A small helical binder for asparagine synthase

The surface that the binder covered on asparagine synthase from Agromyces atrinae was mostly helical, with a short loop at one edge and hydrophobic side chains lying among charged ones. The binder had 70 residues in three helices. Every structure and outcome here was a model's prediction, plausible but never checked by experiment.

Target sequence: MAWFRRRAASRPPRIPAFLRALKQPEIDPLESAAEGVMLAEYAGVMRLKNRIIVATLGAGGDFSPDAHREDAREVLRALADESRRASDRLVAEREAAMMLHGRGTHQHDYRSGDATNLELREEIGRLVASRLEEKCSDDEALDELIERARAAAWADVAVEIESTLDREVAASRRDPDYEAERDERMRQVRMVDLLWLQVDRQRT

Starting binder sequence: SEEKSKEILKFILKALKKFFDSDNFRGVSFLIQYIREVFFDEEGREVFQKLVEGLKNGDFEEVIDELLKS

Modelled complex:
């Protein structure tokens, strides 16, 4: 219970609570953390997609969603760690701002708004990290991430095909033997893959 | 001949659908590039472009089904 003499006589006026609320009403940490999680999930989809592409198009392996479950966890964990490190940098920045504030009594509160803003961003970063860590134990979230990465990998197949075409046009202009080399490559590919298609047709 | 070419293209389109349903990224990539390399006429180029767009847009199976009707 505040002692009446303390409140009435011995303390300078505080900034009224409604004025402090007006300084901060535009930042909702929960809404901002939800946005941060969505952005991190998008980055996670792209990282996981690249792992799928390397495993399939690069190395010739088969795709299995189950084989990428640990990859999905690793990607989410790395993104959570990145968010925590960003919060740790904001803690250091806030502490530096408070040190400068504590040295000058004539520089009232010119840094208190900065410190409050940094504290909110720090909290958002920790919330994002915590939510990403929760997804590492959530099989449905992992499956959704893998499905989104699979869809993005199919779009990348199209990009790879177009990129290969651009390289072939450029090679044709520079290399007088290009057409002979392309014809030999296509002949080898036709023999192997048409035989493969015939084997598959016979199994049906 | 034209009849042989259409039969081969139809077979490739069916194989494309099977590879896509089984998440065979290499198989799909190869067959689309094979169409581009072997079917240079106007029809072949149109089929190639539709398949590439289908992968980008996420309606690849619908594109194949439509091409098989024609």
């Amino acid at each position: 219970m505040a002692w009446f003499r303390r409140r009435a006589a011995s303390r300078p006026p505080r900034i009224p609570a409604f004025l402090r609320a007006l300084k901060q009403p535009e930042i909702d940490p929960l809404e901002s953390a939800a946005e941060g999680v969505m952005l991190a999930e998008y980055a996670g989809v792209m990282r996981l997609k690249n792992r799928i592409i390397v495993a399939t198009l690069g190395a010739g392996g088969d795709f299995s969603p189950d084989a990428h479950r640990e990859d999905a966890r690793e990607v989410l964990r790395a993104l959570a760690d990145e968010s925590r490190r960003a919060s740790d940098r904001l803690v250091a920045e806030r502490e530096a701002a408070m040190m400068l504030h504590g040295r000058g009594t004539h520089q009232h509160d010119y840094r208190s708004g900065d410190a409050t803003n940094l504290e909110l961003r720090e909290e958002i970063g920790r919330l994002v990290a915590s939510r990403l860590e929760e997804k590492c134990s959530d099989d449905e979230a992992l499956d959704e991430l893998i499905e989104r990465a699979r869809a993005a990998a199919w779009a990348d197949v199209a990009v790879e095909i177009e990129s290969t075409l651009d390289r072939e046009v450029a090679a044709s202009r520079r290399d007088p033997d290009y057409e002979a080399e392309r014809d030999e490559r296509m002949r080898q590919v036709r023999m192997v893959d048409l035989l493969w298609l015939q084997v598959d047709r016979q199994r049906t | 001949s034209e009849e042989k070419s259409k039969e081969i293209l139809k077979f490739i389109l069916k194989a494309l659908k099977k590879f896509f349903d089984s998440d065979n990224f290499r198989g799909v990539s190869f067959l689309i590039q094979y169409i581009r390399e072997v079917f240079f006429d106007e029809e072949g180029r149109e089929v190639f472009q539709k398949l590439v767009e289908g992968l980008k847009n996420g309606d690849f199976e619908e594109v194949i089904d439509e091409l098989l009707k024609s």

Each variant was built on the best design so far, the template, and compared with it. Edits always refer to the binder.

We began with I8E+A15K, at two positions in the first helix that had no steady target contact. These edits were predicted to strengthen binding, and the variant became the template. The pose shifted and K15 lay against the target's W196, while E8 found no steady partner. The lysine's longer reach may have helped, though neither edit was tried alone.

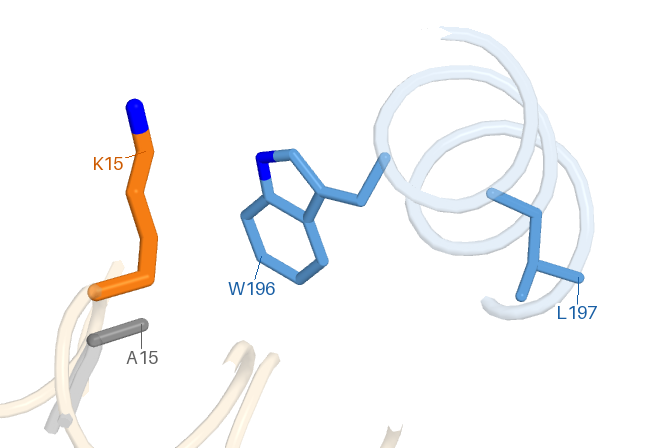
A15K near target W196 and L197, with the old side chain gray, the new one orange and target residues blue. These views use one predicted model apiece and draw its polar contacts as dashes; the discussion ignores those that don't recur across predictions.

F20I+E37Q replaced a phenylalanine resting on the target's W154 and a glutamate near its like-charged E168. In this variant, the modelled association was far weaker than in the template. No reliable pose emerged. Losing the aromatic contact may have outweighed any relief from repulsion.

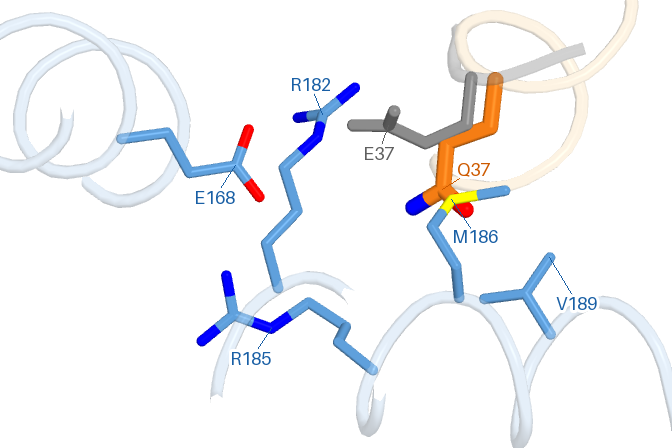
E37Q, laid onto the template's pose, with target E168, R182 and M186.

Next came F30N+Q33D+L55F. Binder F30 had no steady partner, Q33 touched the target's I161, and L55 sat against its W154 and A158. Predicted affinity fell sharply. The binder could not be placed with confidence, and crowding by a ring at position 55 was only one possible cause.

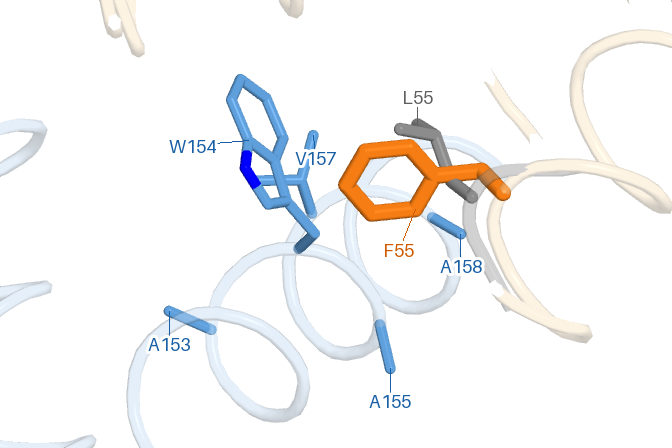
L55F, laid onto the template's pose, with target W154, V157 and A158.

F25L changed a second-helix residue nestled among the target's I52, T56, L57, F63, A153 and W154. With leucine there, the binder's hold was expected to loosen greatly. The model settled on no convincing arrangement, suggesting that leucine was too small or the wrong shape for this hydrophobic pocket.

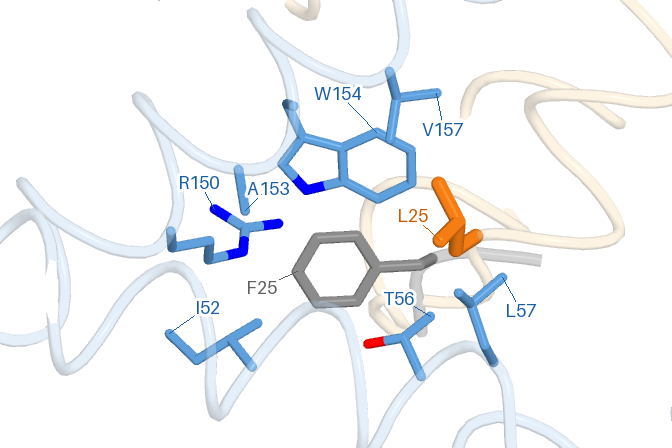
F25L among target I52, T56, L57, A153 and W154.

K56L removed a third-helix lysine that lay on the target's A158 and formed a salt bridge with its E162. The template was predicted to be much the better binder. The variant had no dependable pose, probably because leucine could offer hydrocarbon packing but no charge to pair with the glutamate.

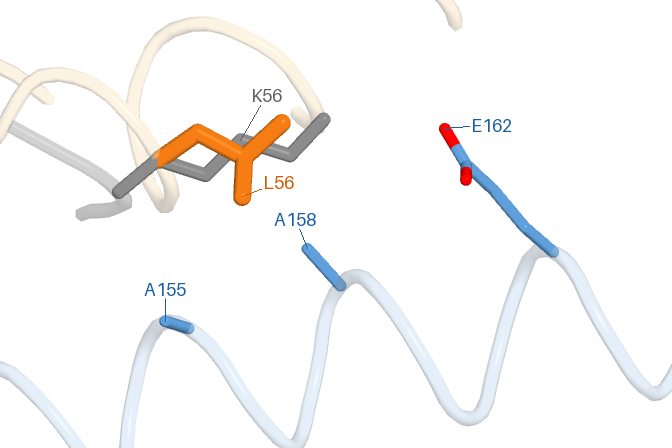
K56L beside target A155, A158 and E162.

E37R reversed the charge of the second-helix glutamate near the target's E168. The computed consequence was stronger binding, and this variant became the template. In a shifted pose, R37 formed a salt bridge with E168 and lay along the target's L165 and M186. Repulsion had apparently become attraction, with the long side chain adding packing.

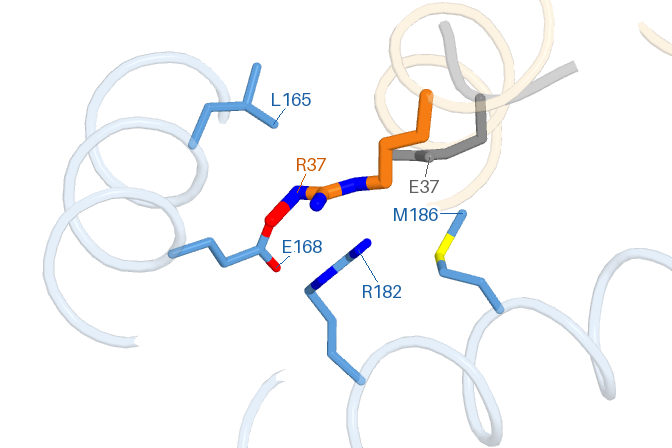
E37R with target L165, E168, R182 and M186.

Then came F11L+D23Y+R26Y. Binder F11 grazed the target's L194, D23 packed against its F63 and paired with R150, and R26 hydrogen-bonded to the backbone of target L57 and G58. These edits greatly weakened predicted binding. L11 had no steady contact, Y23 traded the salt bridge for a hydrogen bond, and Y26 lay on the target's W196 instead. Binder F25 also lost target L57 and F63, so the grip around its pocket seemed to have slackened.

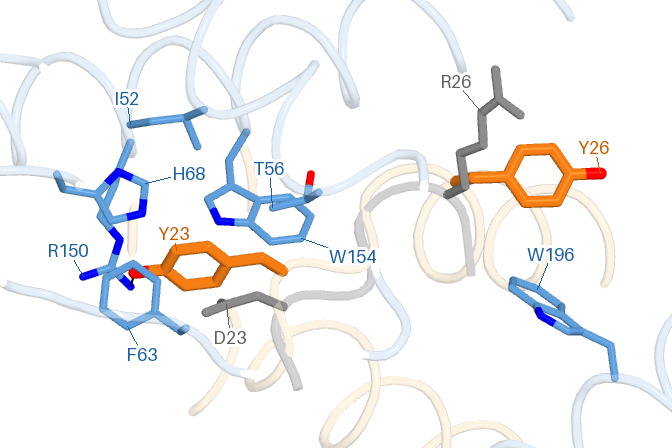
D23Y and R26Y with target F63, R150, W154 and W196.

In S5K+F40K+V52I, binder S5 and F40 had lacked steady partners, while V52 had touched the target's E162. The modelled association was stronger than in the template, so all three edits were carried forward. K5 made no steady contact, but the loop residue K40 paired with target E179 and D183, despite the nearby positive R182. Binder I52 reached target A158 and I161 as well as E162, and binder D23 gained a hydrogen bond to W154. Charge pairing, fuller packing or both could have been responsible.

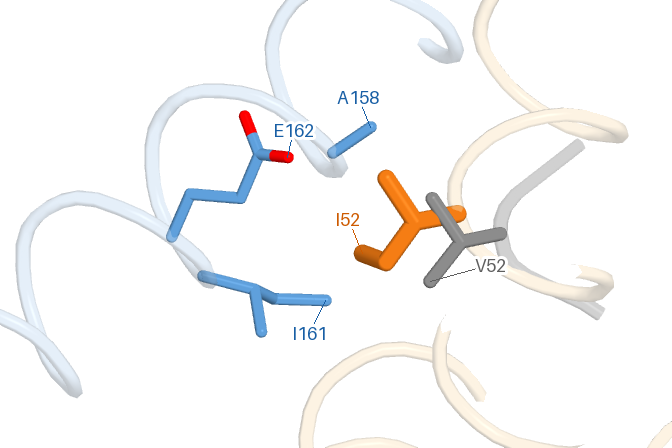
V52I against target A158, I161 and E162.

S22N altered a first-helix serine that just brushed the target's R201. Predicted affinity stayed about the same, and the template was kept. N22 had no steady partner, and a few contacts elsewhere, including binder D23's hydrogen bond to W154, lapsed at little apparent cost.

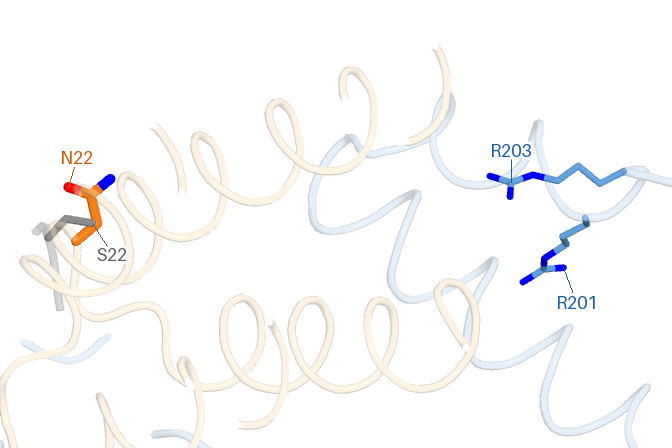
S22N near target R201 and R203.

F19L+D23Y changed the phenylalanine on the target's L197 and the aspartate engaging its F63, R150 and W154. With these edits, the hold was expected to loosen. The pose moved, leaving L19 just within reach of target V192 and D193. Y23 again lacked the salt bridge and binder F25 again lost L57 and F63, which cast suspicion on the tyrosine.

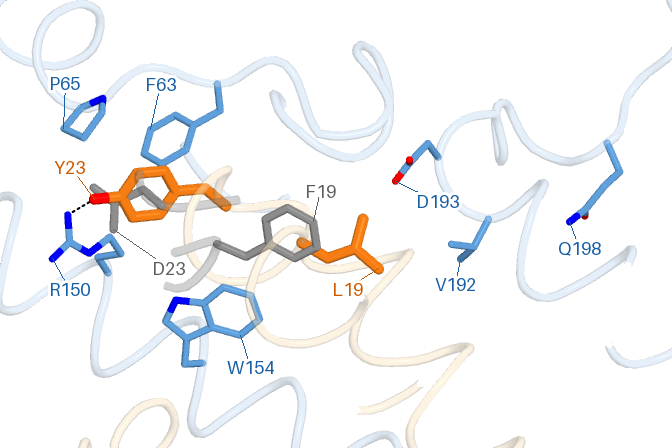
D23Y and F19L with target F63, R150, W154, V192 and D193.

F25W enlarged the ring in the pocket, where it now also touched the target's V157. The template was predicted to be by far the better binder. W25 kept target T56, A153, W154 and V157 and reached R150, but lost I52, L57 and F63 as the pose shifted. Tryptophan seemed too bulky to sit as phenylalanine had.

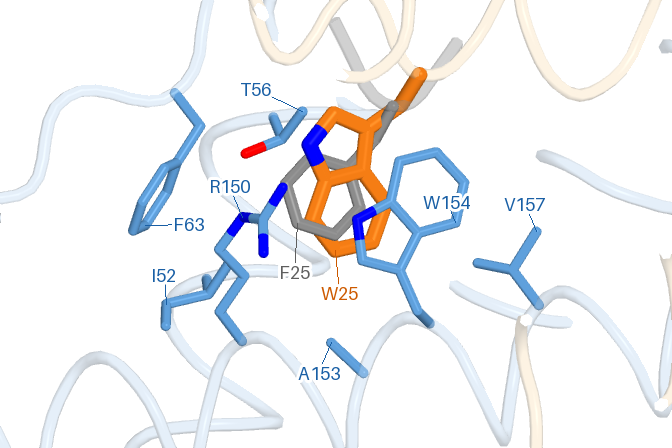
F25W among target I52, T56, F63, A153, W154 and V157.

F19K+F20M+D23E replaced the rings on the target's L197 and W154, and the aspartate paired with its R150. The computed consequence was roughly preserved binding, so the template stayed. In a shifted pose, K19 had no steady contact, but M20 still lay on W154. E23 retained the aspartate's interactions and added a backbone hydrogen bond with target F63. Keeping the negative charge probably mattered.

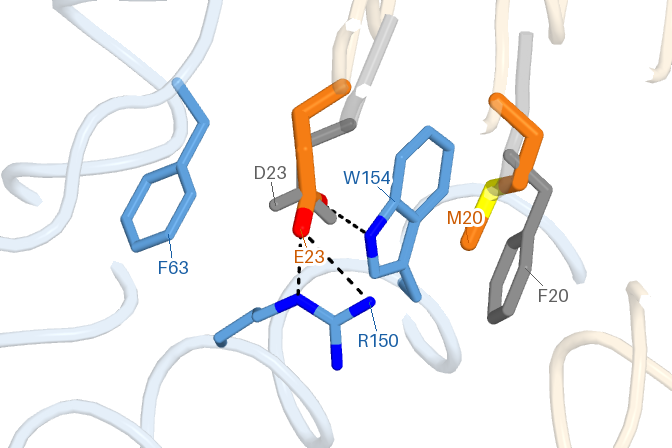
D23E and F20M with target F63, R150 and W154.

L55M changed the third-helix leucine against the target's W154 and A158. This edit weakened predicted binding. M55 kept both partners and added V157, while binder D23 lost its hydrogen bond to W154. That bond had also lapsed harmlessly with S22N, so the contacts did not explain the decline.

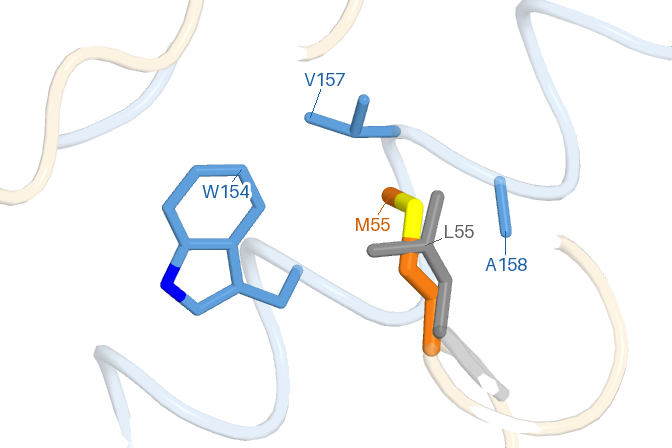
L55M against target W154, V157 and A158.

I52Y+L55V changed that same leucine and the isoleucine lying on the target's A158, I161 and E162. The modelled association was far weaker than in the template. Y52 kept its partners, but V55 exchanged W154 for V157. The binder shifted and gained some contacts elsewhere, while its F25 lost target L57 and F63. Reshaping the third helix's face may have disturbed the pocket.

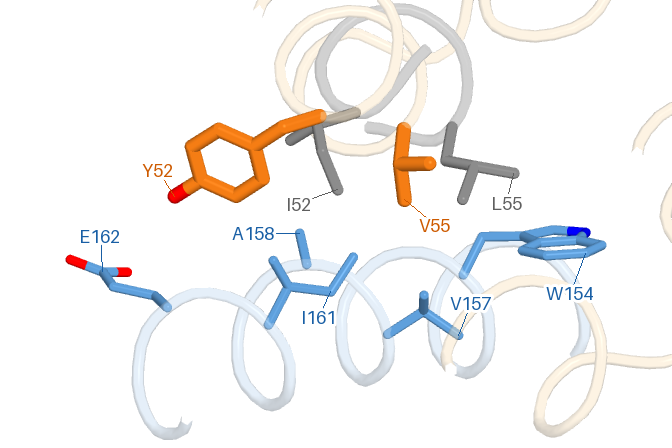
I52Y and L55V with target W154, V157, A158, I161 and E162.

D23Y+Q33E replaced the partner of the target's R150 and the glutamine on its I161. Predicted affinity dropped steeply. E33 still touched I161, but Y23 formed no salt bridge, binder F25 slipped from L57 and F63, and binder R26 lost its hydrogen bond to G58. The recurring pattern implicated the tyrosine, although it was never tried alone.

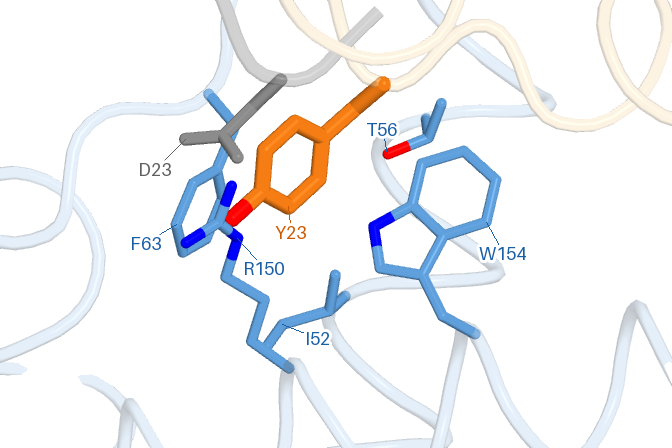
D23Y with target F63, R150 and W154.

F19L+F30N removed one ring on the target's L197 and another skimming its M186. The binder's grip was expected to hold about steady, and the template was retained. L19 had no steady partner, N30 hydrogen-bonded to target D193, and binder K40 lost its pairing with D183. Both rings seemed replaceable, suggesting that the earlier losses involving these edits arose from their companions.

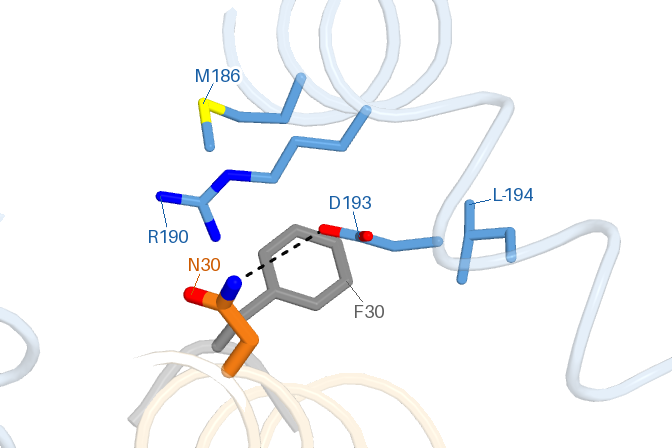
F30N near target M186, R190, D193 and L194.

F25L+L55Y changed the pocket phenylalanine and the leucine against the target's W154 and A158. The template was predicted to bind far better. No trustworthy pose was found, and since F25L alone had done the same, the tyrosine's own effect remained unknown.

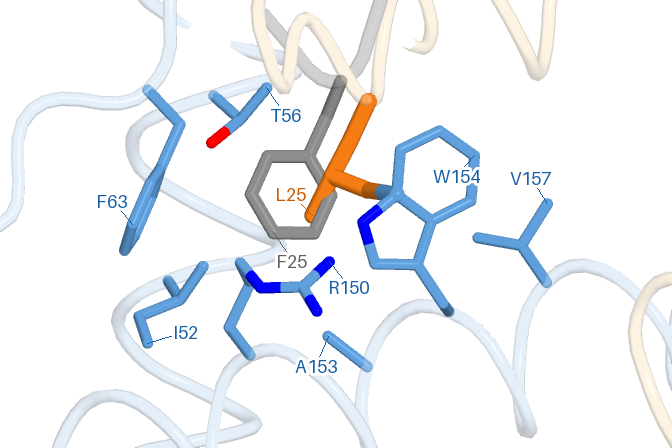
F25L among target I52, T56, F63, A153, W154 and V157.

The best design overall thus carried S5K+I8E+A15K+E37R+F40K+V52I. It was predicted to bind far better than the start, with a confidently modelled interface in which binder E8 now paired with target R190 and binder K15 rested on Q198.

Final binder sequence: SEEKKKEELKFILKKLKKFFDSDNFRGVSFLIQYIRRVFKDEEGREVFQKLIEGLKNGDFEEVIDELLKS

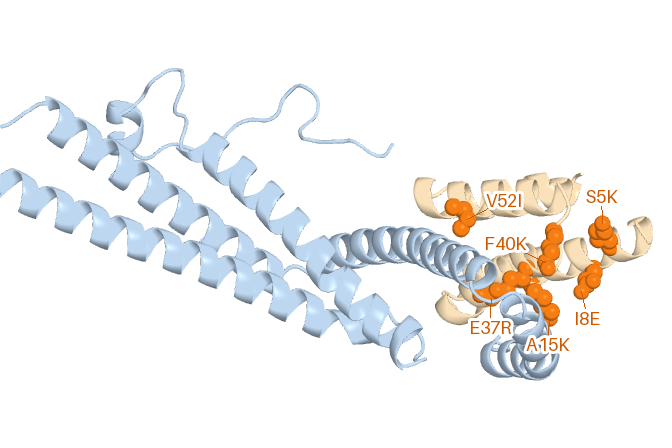
The final complex, with the target pale blue, the binder pale orange and side chains differing from the start as orange spheres.

So what did this target want? The predictions favored phenylalanine at binder position 25, in the pocket around target I52, L57, F63 and W154, and rejected both leucine and tryptophan there. Beside it, they favored an acidic residue at 23 facing R150, with arginine at 26 bonding to the target's backbone and phenylalanine or methionine at 20 covering W154, though these were only changed in combinations.

Along the target helix from W154 to E168, they favored leucine at binder position 55, lysine at 56 for E162, and arginine at 37 for E168. Isoleucine at 52 and lysine at 40, facing target E179 and D183, shared an improvement, while binder positions 19, 22 and 30 appeared tolerant. The things to avoid, on these predictions, were tyrosine at 23, a change of size at 25 or shape at 55, loss of the charge at 56, and an acid facing the target's E168.